# Nanobody replacements at the interface with RsfS

The target was ribosomal silencing factor RsfS from Spirochaetota.

Target sequence: MSDAGTKQLVAEIARFITDHKGKDPVVIDVSEQAGWTDFFVVATVMSLGHLKGITRELWSFLKERNVEVFNRHKGVAGDGWELIDCGSIIIHLMSEELRDFYALEKLWHKGEKVDFLKVALEDKEPLV

Starting nanobody, numbered sequentially along the chain: EVQLVESGGGLVQAGGSLRLSCVASGIIPGLRYMAWYRQPPGNERDWVATIKRERITYADSVKGRFTVSRDNAKNTLYLQMNSLEPEDTATYYCWDSILDIWGQGTLVTVSS

Structure prediction before any mutation:
């Protein structure tokens, strides 16, 4: 079950990825399907160098927010897929080729896509 | 398409050992979100062991006898089975939780 704090964090992560030139981030609420995590974030990186750079920046971003990363130093999975396990949030940074091939969005289609830009706006008072 | 292929099953005498392999045909991040299951003849599929977030957990019935390991260079997850008993007879499957995919299984028969 996802809570508001985790949903806010996943939205901040998706925005961070966008700001660091990750392409087409998608947030999927998988809490009812996976049982062991709440959100997948999937985004495209343009090169191995970009993947390594955005991963390093993302680790710093998460550290500043006291978010534990459970799979530190696991390495990149092959030549274009980095999984970052934040517990209730799993981040998948993938080359376009691997993103198309594995199609995590299609595999997890029963999960609800989160409009992460609207999540920041939805922190408003309920009567607005 | 990513496939998981189990191998290493066969006939073994009680008290013996076997090592099962689960080879992934594509990239799976670190082989860190996987599990072994087994299906005894005529029965439901039972959980055997899980590897998740650097932790490996085992069903009580196999704890101390079975060990999970991995070789990332070979893209392979292993199940080392020692002190086998006839009750361990089953088709063994590996499963990846990120991709939600199953292998086709490898049969282990433990004779008395």
């Amino acid at each position: 079950m996802s809570d508001a704090g985790t949903k806010q964090l996943v939205a901040e992560i998706a925005r961070f990825i966008t700001d660091h030139k990750g392409k087409d981030p998608v947030v999927i609420d998988v809490s009812e399907q996976a049982g062991w995590t709440d959100f997948f974030v999937v985004a495209t990186v343009m090169s191995l160098g970009h993947l390594k750079g955005i991963t390093r920046e993302l680790w710093s971003f998460l550290k500043e927010r006291n978010v534990e990363v459970f799979n530190r130093h696991k390495g990149v999975a092959g030549d274009g897929w980095e999984l970052i396990d934040c517990g209730s949030i799993i981040i998948h940074l993938m080359s376009e080729e691997l993103r198309d091939f594995y199609a995590l969005e299609k595999l997890w289609h029963k999960g609800e896509k989160v409009d992460f830009l609207k999540v920041a706006l939805e922190d408003k008072e309920p009567l607005v | 398409e990513v496939q998981l292929v189990e191998s290493g099953g066969g006939l073994v005498q009680a008290g013996g050992s076997l090592r099962l392999s689960c080879v992934a045909s594509g990239i799976i991040p670190g082989l860190r979100y996987m599990a072994w299951y087994r299906q005894p003849p005529g029965n439901e599929r039972d959980w055997v062991a899980t590897i998740k977030r650097e932790r490996i957990t085992y069903a009580d019935s196999v704890k101390g006898r079975f060990t999970v390991s991995r070789d990332n260079a070979k893209n392979t997850l292993y199940l080392q089975m020692n002190s086998l008993e006839p009750e361990d007879t089953a088709t063994y499957y590996c499963w990846d939780s990120i991709l939600d995919i199953w292998g086709q299984g490898t049969l282990v028969t433990v004779s008395s």

Every structure and outcome here reflects a computed view of the interface, and none was measured in a laboratory.

## CDR3 and CDR1 near target Tyr102

Trial 1 introduced L99E in CDR3, where the binder's leucine rested against target Tyr102. The variant was predicted to bind much worse than the starting design, which remained the incumbent. It could not be placed reliably, perhaps because a charged carboxylate is poorly suited to covering an aromatic ring.

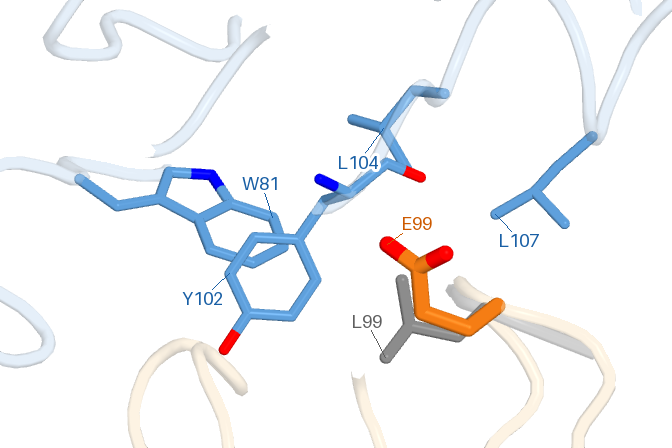
L99E laid onto the earlier pose, with the old side chain in gray, the new one in orange, and target Trp81, Tyr102, Leu104 and Leu107 in blue. Each close-up shows one of several predicted models, with close polar atoms joined by dashes; the text goes by what most predictions agree on, which may be fewer bonds.

Trial 2 combined I27V and P29K in CDR1 with E54Y in CDR2. Binder Ile27 contacted target Leu98 and hydrogen-bonded through its backbone to Tyr102, binder Pro29 lay on target Trp81 and Leu83, and binder Glu54 grazed target Phe70. The combination was computed to be unfavorable and gave no dependable pose. Lysine may have suited the nonpolar patch poorly, but no replacement was tested alone.

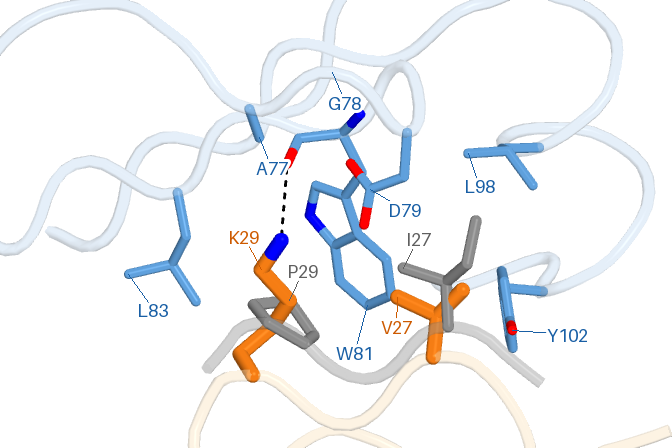
P29K and I27V near target Asp79, Trp81, Leu83, Leu98 and Tyr102.

In trial 3, L99W again replaced the binder leucine beside target Tyr102. It was far inferior by the score, and its placement was uncertain. Tryptophan is hydrophobic, so the likely difficulty was its size or shape.

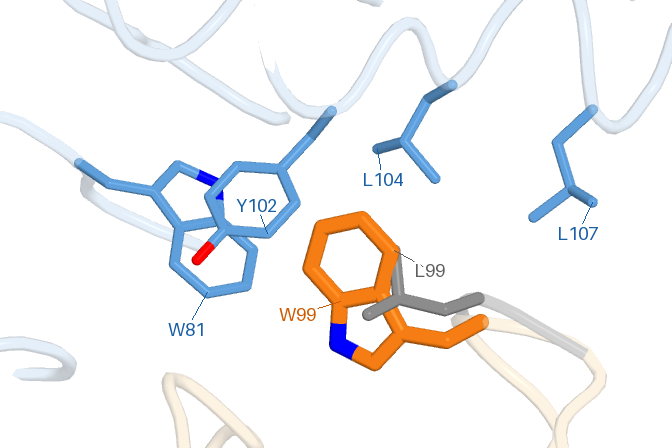
L99W among target Trp81, Tyr102, Leu104 and Leu107.

Trial 4 made D100Q at a CDR3 aspartate that had no consistent contact with the target. This design was predicted to bind much better and became the incumbent. The glutamine lay against target Trp108 and hydrogen-bonded to the backbone of Leu107. A longer, neutral side chain able to donate a hydrogen bond probably suited this helical surface. Elsewhere, binder Arg32 replaced Arg53 as the salt-bridge partner of target Asp85.

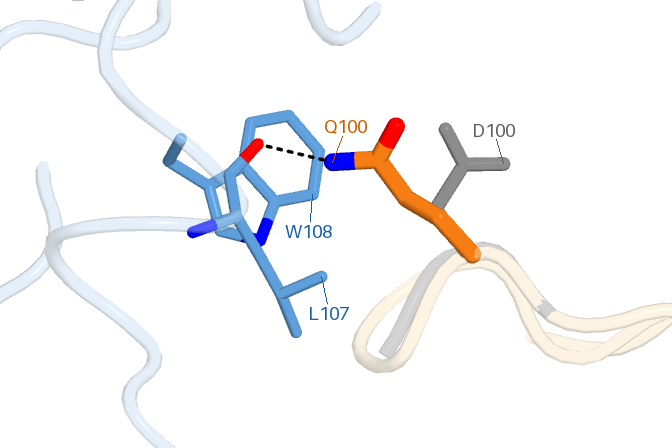
D100Q beside target Leu107 and Trp108.

## The three loops along the target's strands

Trial 5 tested R53F in CDR2, where the binder's arginine contacted target Phe70 and Asp85. The replacement was computed to be unfavorable. Phenylalanine met target Asn71 and Leu83 instead, while binder Val2 lost target Phe101 and binder Ile27 lost target Trp81. The rigid ring may have shifted the binder's seating.

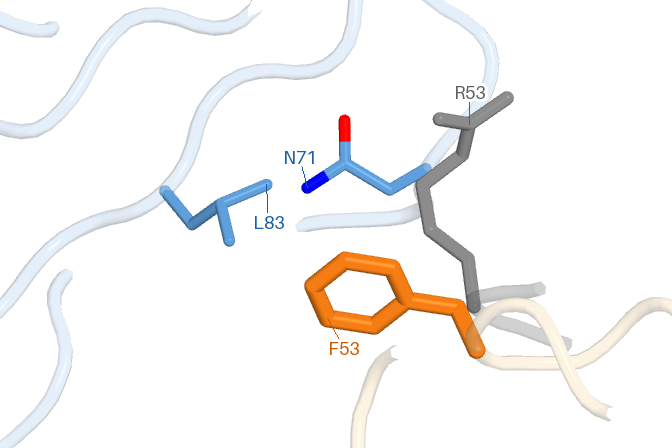
R53F with target Asn71 and Leu83, the old binder laid onto the new pose.

Trial 6 introduced L31I at a CDR1 residue without a steady partner on the target. The variant was predicted to bind worse. Isoleucine found no partner either, and the same Val2 and Ile27 contacts disappeared from the binder. Branching close to the backbone may have altered the loop indirectly.

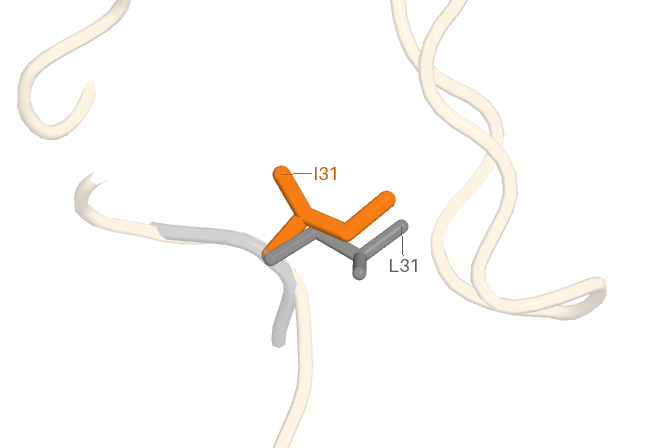
L31I, with no target residue close enough to be drawn.

Trial 7 joined P29F, R32K and L99V. Binder Pro29 touched target Trp81 and Leu83, binder Arg32 touched target Asn71 and paired with Asp85, and binder Leu99 touched target Tyr102. The design was inferior by the score. Phenylalanine kept the proline's partners and valine reached target Trp81 and Tyr102, but lysine only brushed target Phe70. Losing the salt bridge, along with the hydrogen bond from binder Ile27 to target Tyr102, may have outweighed the preserved packing.

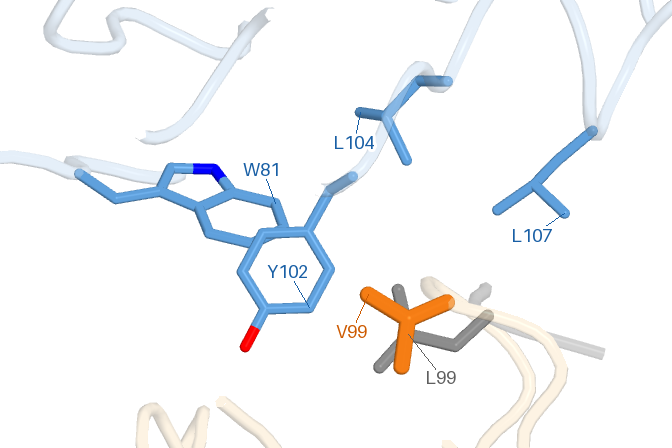
L99V among target Trp81, Tyr102, Leu104 and Leu107.

Trial 8 combined E54D, S97I and L99Y. In the incumbent, Glu54 formed a salt bridge with target Lys74, Ser97 lay against target Trp36, and Leu99 met target Tyr102. The set was computed to be strongly unfavorable, with no reliable binding arrangement. This resembled the result with tryptophan at binder position 99, although either accompanying replacement could have contributed.

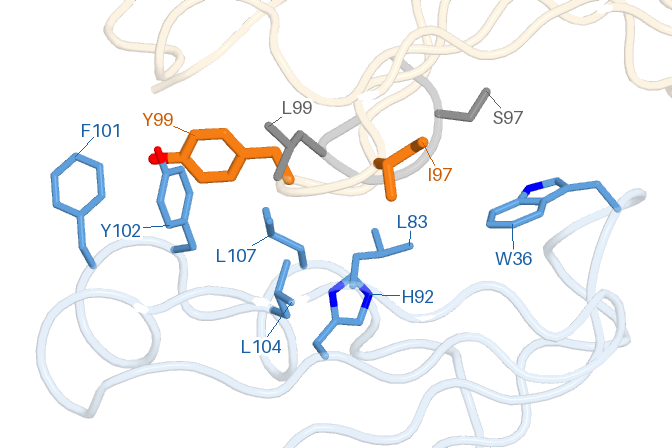
L99Y and S97I near target Trp36, Leu83, His92, Phe101, Tyr102, Leu104 and Leu107.

## The surface around target Trp36 and Asp85

Trial 9 made Y33I in CDR1. The binder's tyrosine contacted target Trp36, Asp85 and Ile90 and hydrogen-bonded to Asp85. The variant was predicted to bind much worse and had no well-defined pose. Isoleucine removed both ring and hydroxyl, probably with nothing nearby to compensate.

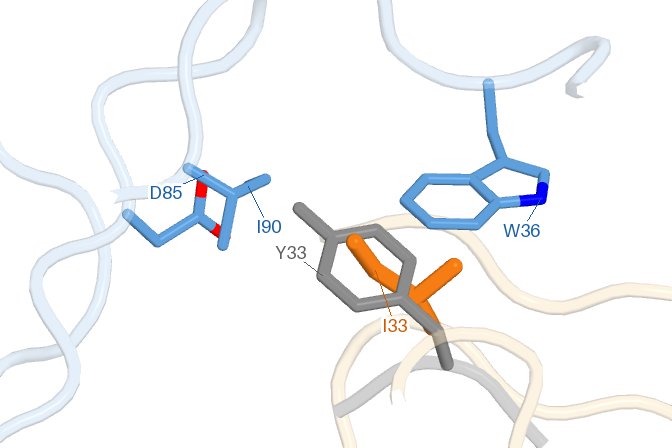
Y33I beside target Trp36, Asp85 and Ile90.

Trial 10 tested K52R at the CDR2 lysine resting on target Trp36. It was inferior by the score. The arginine still contacted only Trp36, while the salt bridge to target Asp85 passed from binder Arg32 back to Arg53. The partners seem to have been reshuffled without a net gain.

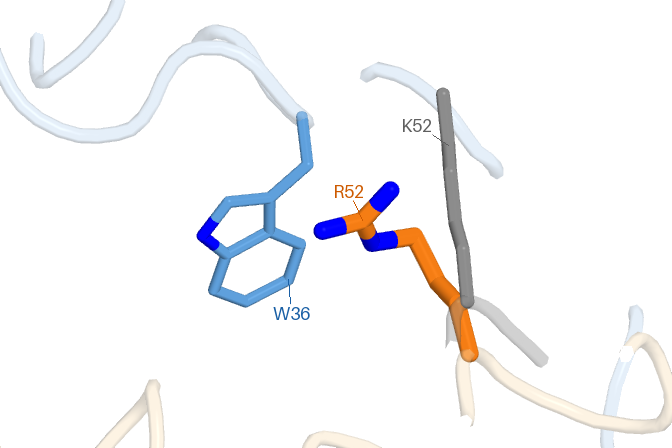
K52R against target Trp36.

In trial 11, Y33D replaced the same binder tyrosine that spanned target Trp36, Asp85 and Ile90. The replacement was computed to be highly unfavorable, and the complex could not be modelled with confidence. Besides losing the tyrosine's contacts, it probably set a negative charge next to target Asp85.

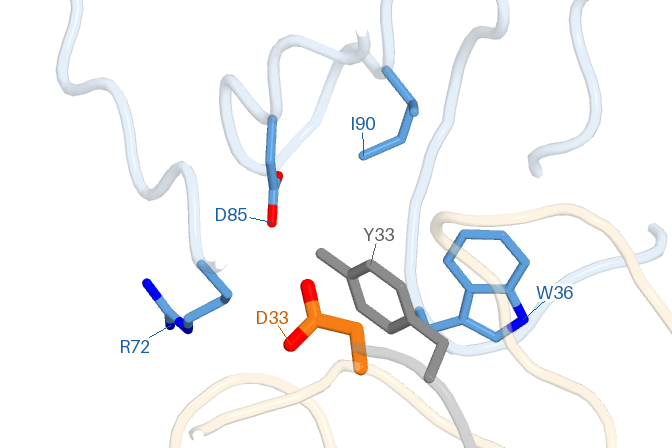
Y33D near target Trp36, Arg72, Asp85 and Ile90.

Trial 12 combined Y33P, K52R and R53G. Binder Tyr33 contacted target Trp36, Asp85 and Ile90, binder Lys52 touched target Trp36, and binder Arg53 touched target Phe70 and Asp85. The design was predicted to bind better, and all three replacements entered the incumbent. Binder Arg52 now formed a salt bridge with target Asp85, hydrogen-bonded to the backbones of Trp36 and Gly87, and lay along Phe70. Binder Pro33 kept contact with target Trp36, Gly53 skimmed target Phe70 and Asn71, and Leu31 reached target Asn71 and His73.

Because K52R alone had been computed to be unfavorable, its smaller neighbors may have opened a path for the arginine, which could then stand in for the tyrosine at target Asp85. The separate contributions were not resolved.

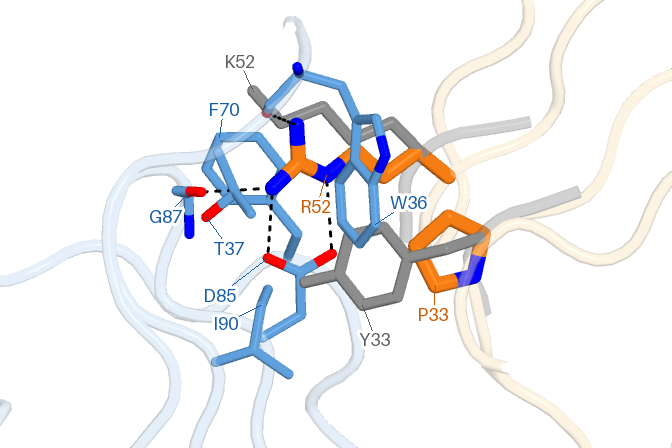
K52R and Y33P with target Trp36, Thr37, Phe70, Asp85, Gly87 and Ile90, the old binder laid onto the new pose.

## CDR3 and its neighbors from target Trp108 to Trp36

Trial 13 applied Q100D, restoring the original residue where the binder's glutamine lay on target Trp108. The reversal was predicted to bind worse. Aspartate again lacked a consistent contact, and CDR1 lost target Asp79, Trp81 and Leu98 as partners of its two isoleucines. Glutamine thus appeared useful in both backgrounds.

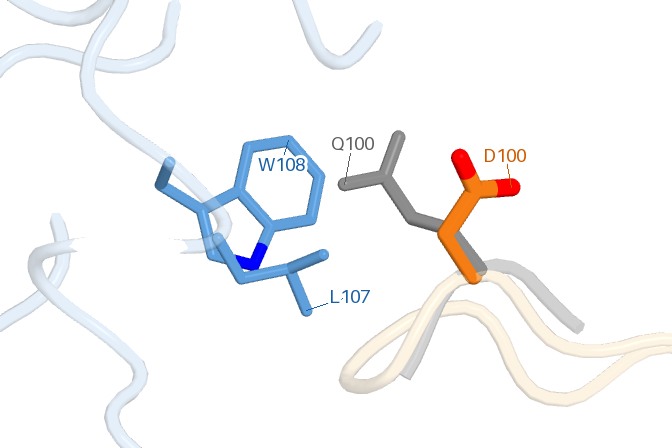
Q100D beside target Leu107 and Trp108.

Trial 14 introduced I98M. The binder's isoleucine sat among target Trp36, Trp81, Leu83 and His92, with a backbone hydrogen bond to Trp108. The variant was inferior by the score. Methionine retained everything except the Trp36 contact, suggesting that a branched side chain filled this pocket more completely.

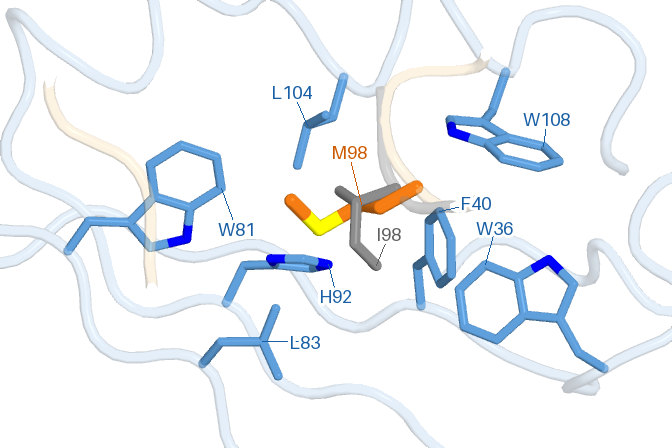
I98M among target Trp36, Phe40, Trp81, Leu83, His92, Leu104 and Trp108.

Trial 15 joined I27L, R55F and S97T. Binder Ile27 contacted target Asp79 and Leu98 and hydrogen-bonded to Tyr102, binder Arg55 grazed target Phe70, and binder Ser97 touched target Trp36. Together the replacements were computed to be unfavorable. Phenylalanine settled on target Phe70 and threonine stayed on Trp36, but leucine kept only the backbone hydrogen bond. The lost CDR1 packing was a plausible cost, though it was not isolated.

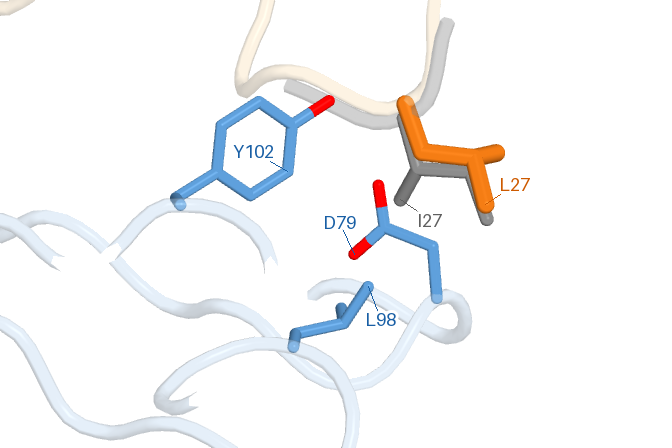
I27L near target Asp79, Leu98 and Tyr102.

Trial 16 made S97M at the binder serine adjoining target Trp36. It was superior by the score and became the incumbent. Methionine had the same partner, but its flexible, nonpolar chain probably covered the ring better. Binder Pro33 also gained target Leu83, Arg55 gained target Phe70, and Ile28 moved from target Trp81 to Tyr102.

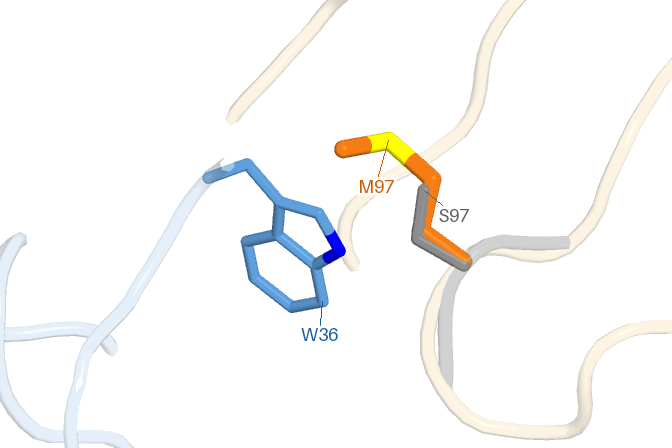
S97M against target Trp36.

## The resulting complex

The best design overall came from trial 16 and carried Y33P, K52R, R53G, S97M and D100Q. It was predicted to bind much better than the starting nanobody, with a confidently modelled interface.

Final sequence: EVQLVESGGGLVQAGGSLRLSCVASGIIPGLRPMAWYRQPPGNERDWVATIRGERITYADSVKGRFTVSRDNAKNTLYLQMNSLEPEDTATYYCWDMILQIWGQGTLVTVSS

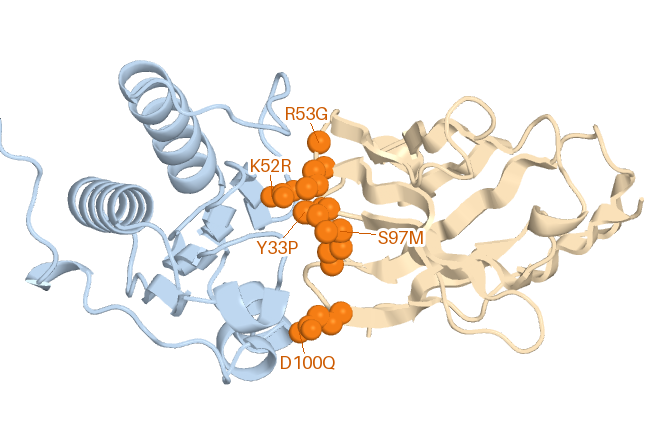
The whole final complex, with the target in pale blue, the binder in pale orange, and side chains that differ from the start as orange spheres.

## What RsfS wants from a binder

The predictions favored a largely nonpolar CDR3. Binder Ile98 filled the pocket of target Trp36, Phe40, Leu83, His92 and Leu104, flanked by Met97 on target Trp36 and Leu99 on target Tyr102. Beside target Trp108, they preferred neutral glutamine to aspartate at binder position 100. In CDR1, they supported keeping Ile27 against target Leu98 and Tyr102, Pro29 on target Trp81 and Leu83, and leucine at position 31, although positions 27 and 29 were changed only in combinations.

Target Asp85 was the main polar anchor, and every incumbent paired it with an arginine. The favored arrangement used binder Arg52 together with proline at 33 and glycine at 53. The predictions argued against glutamate or large aromatics at binder position 99, methionine at 98, phenylalanine at 53, and removing binder Tyr33 without compensating changes nearby.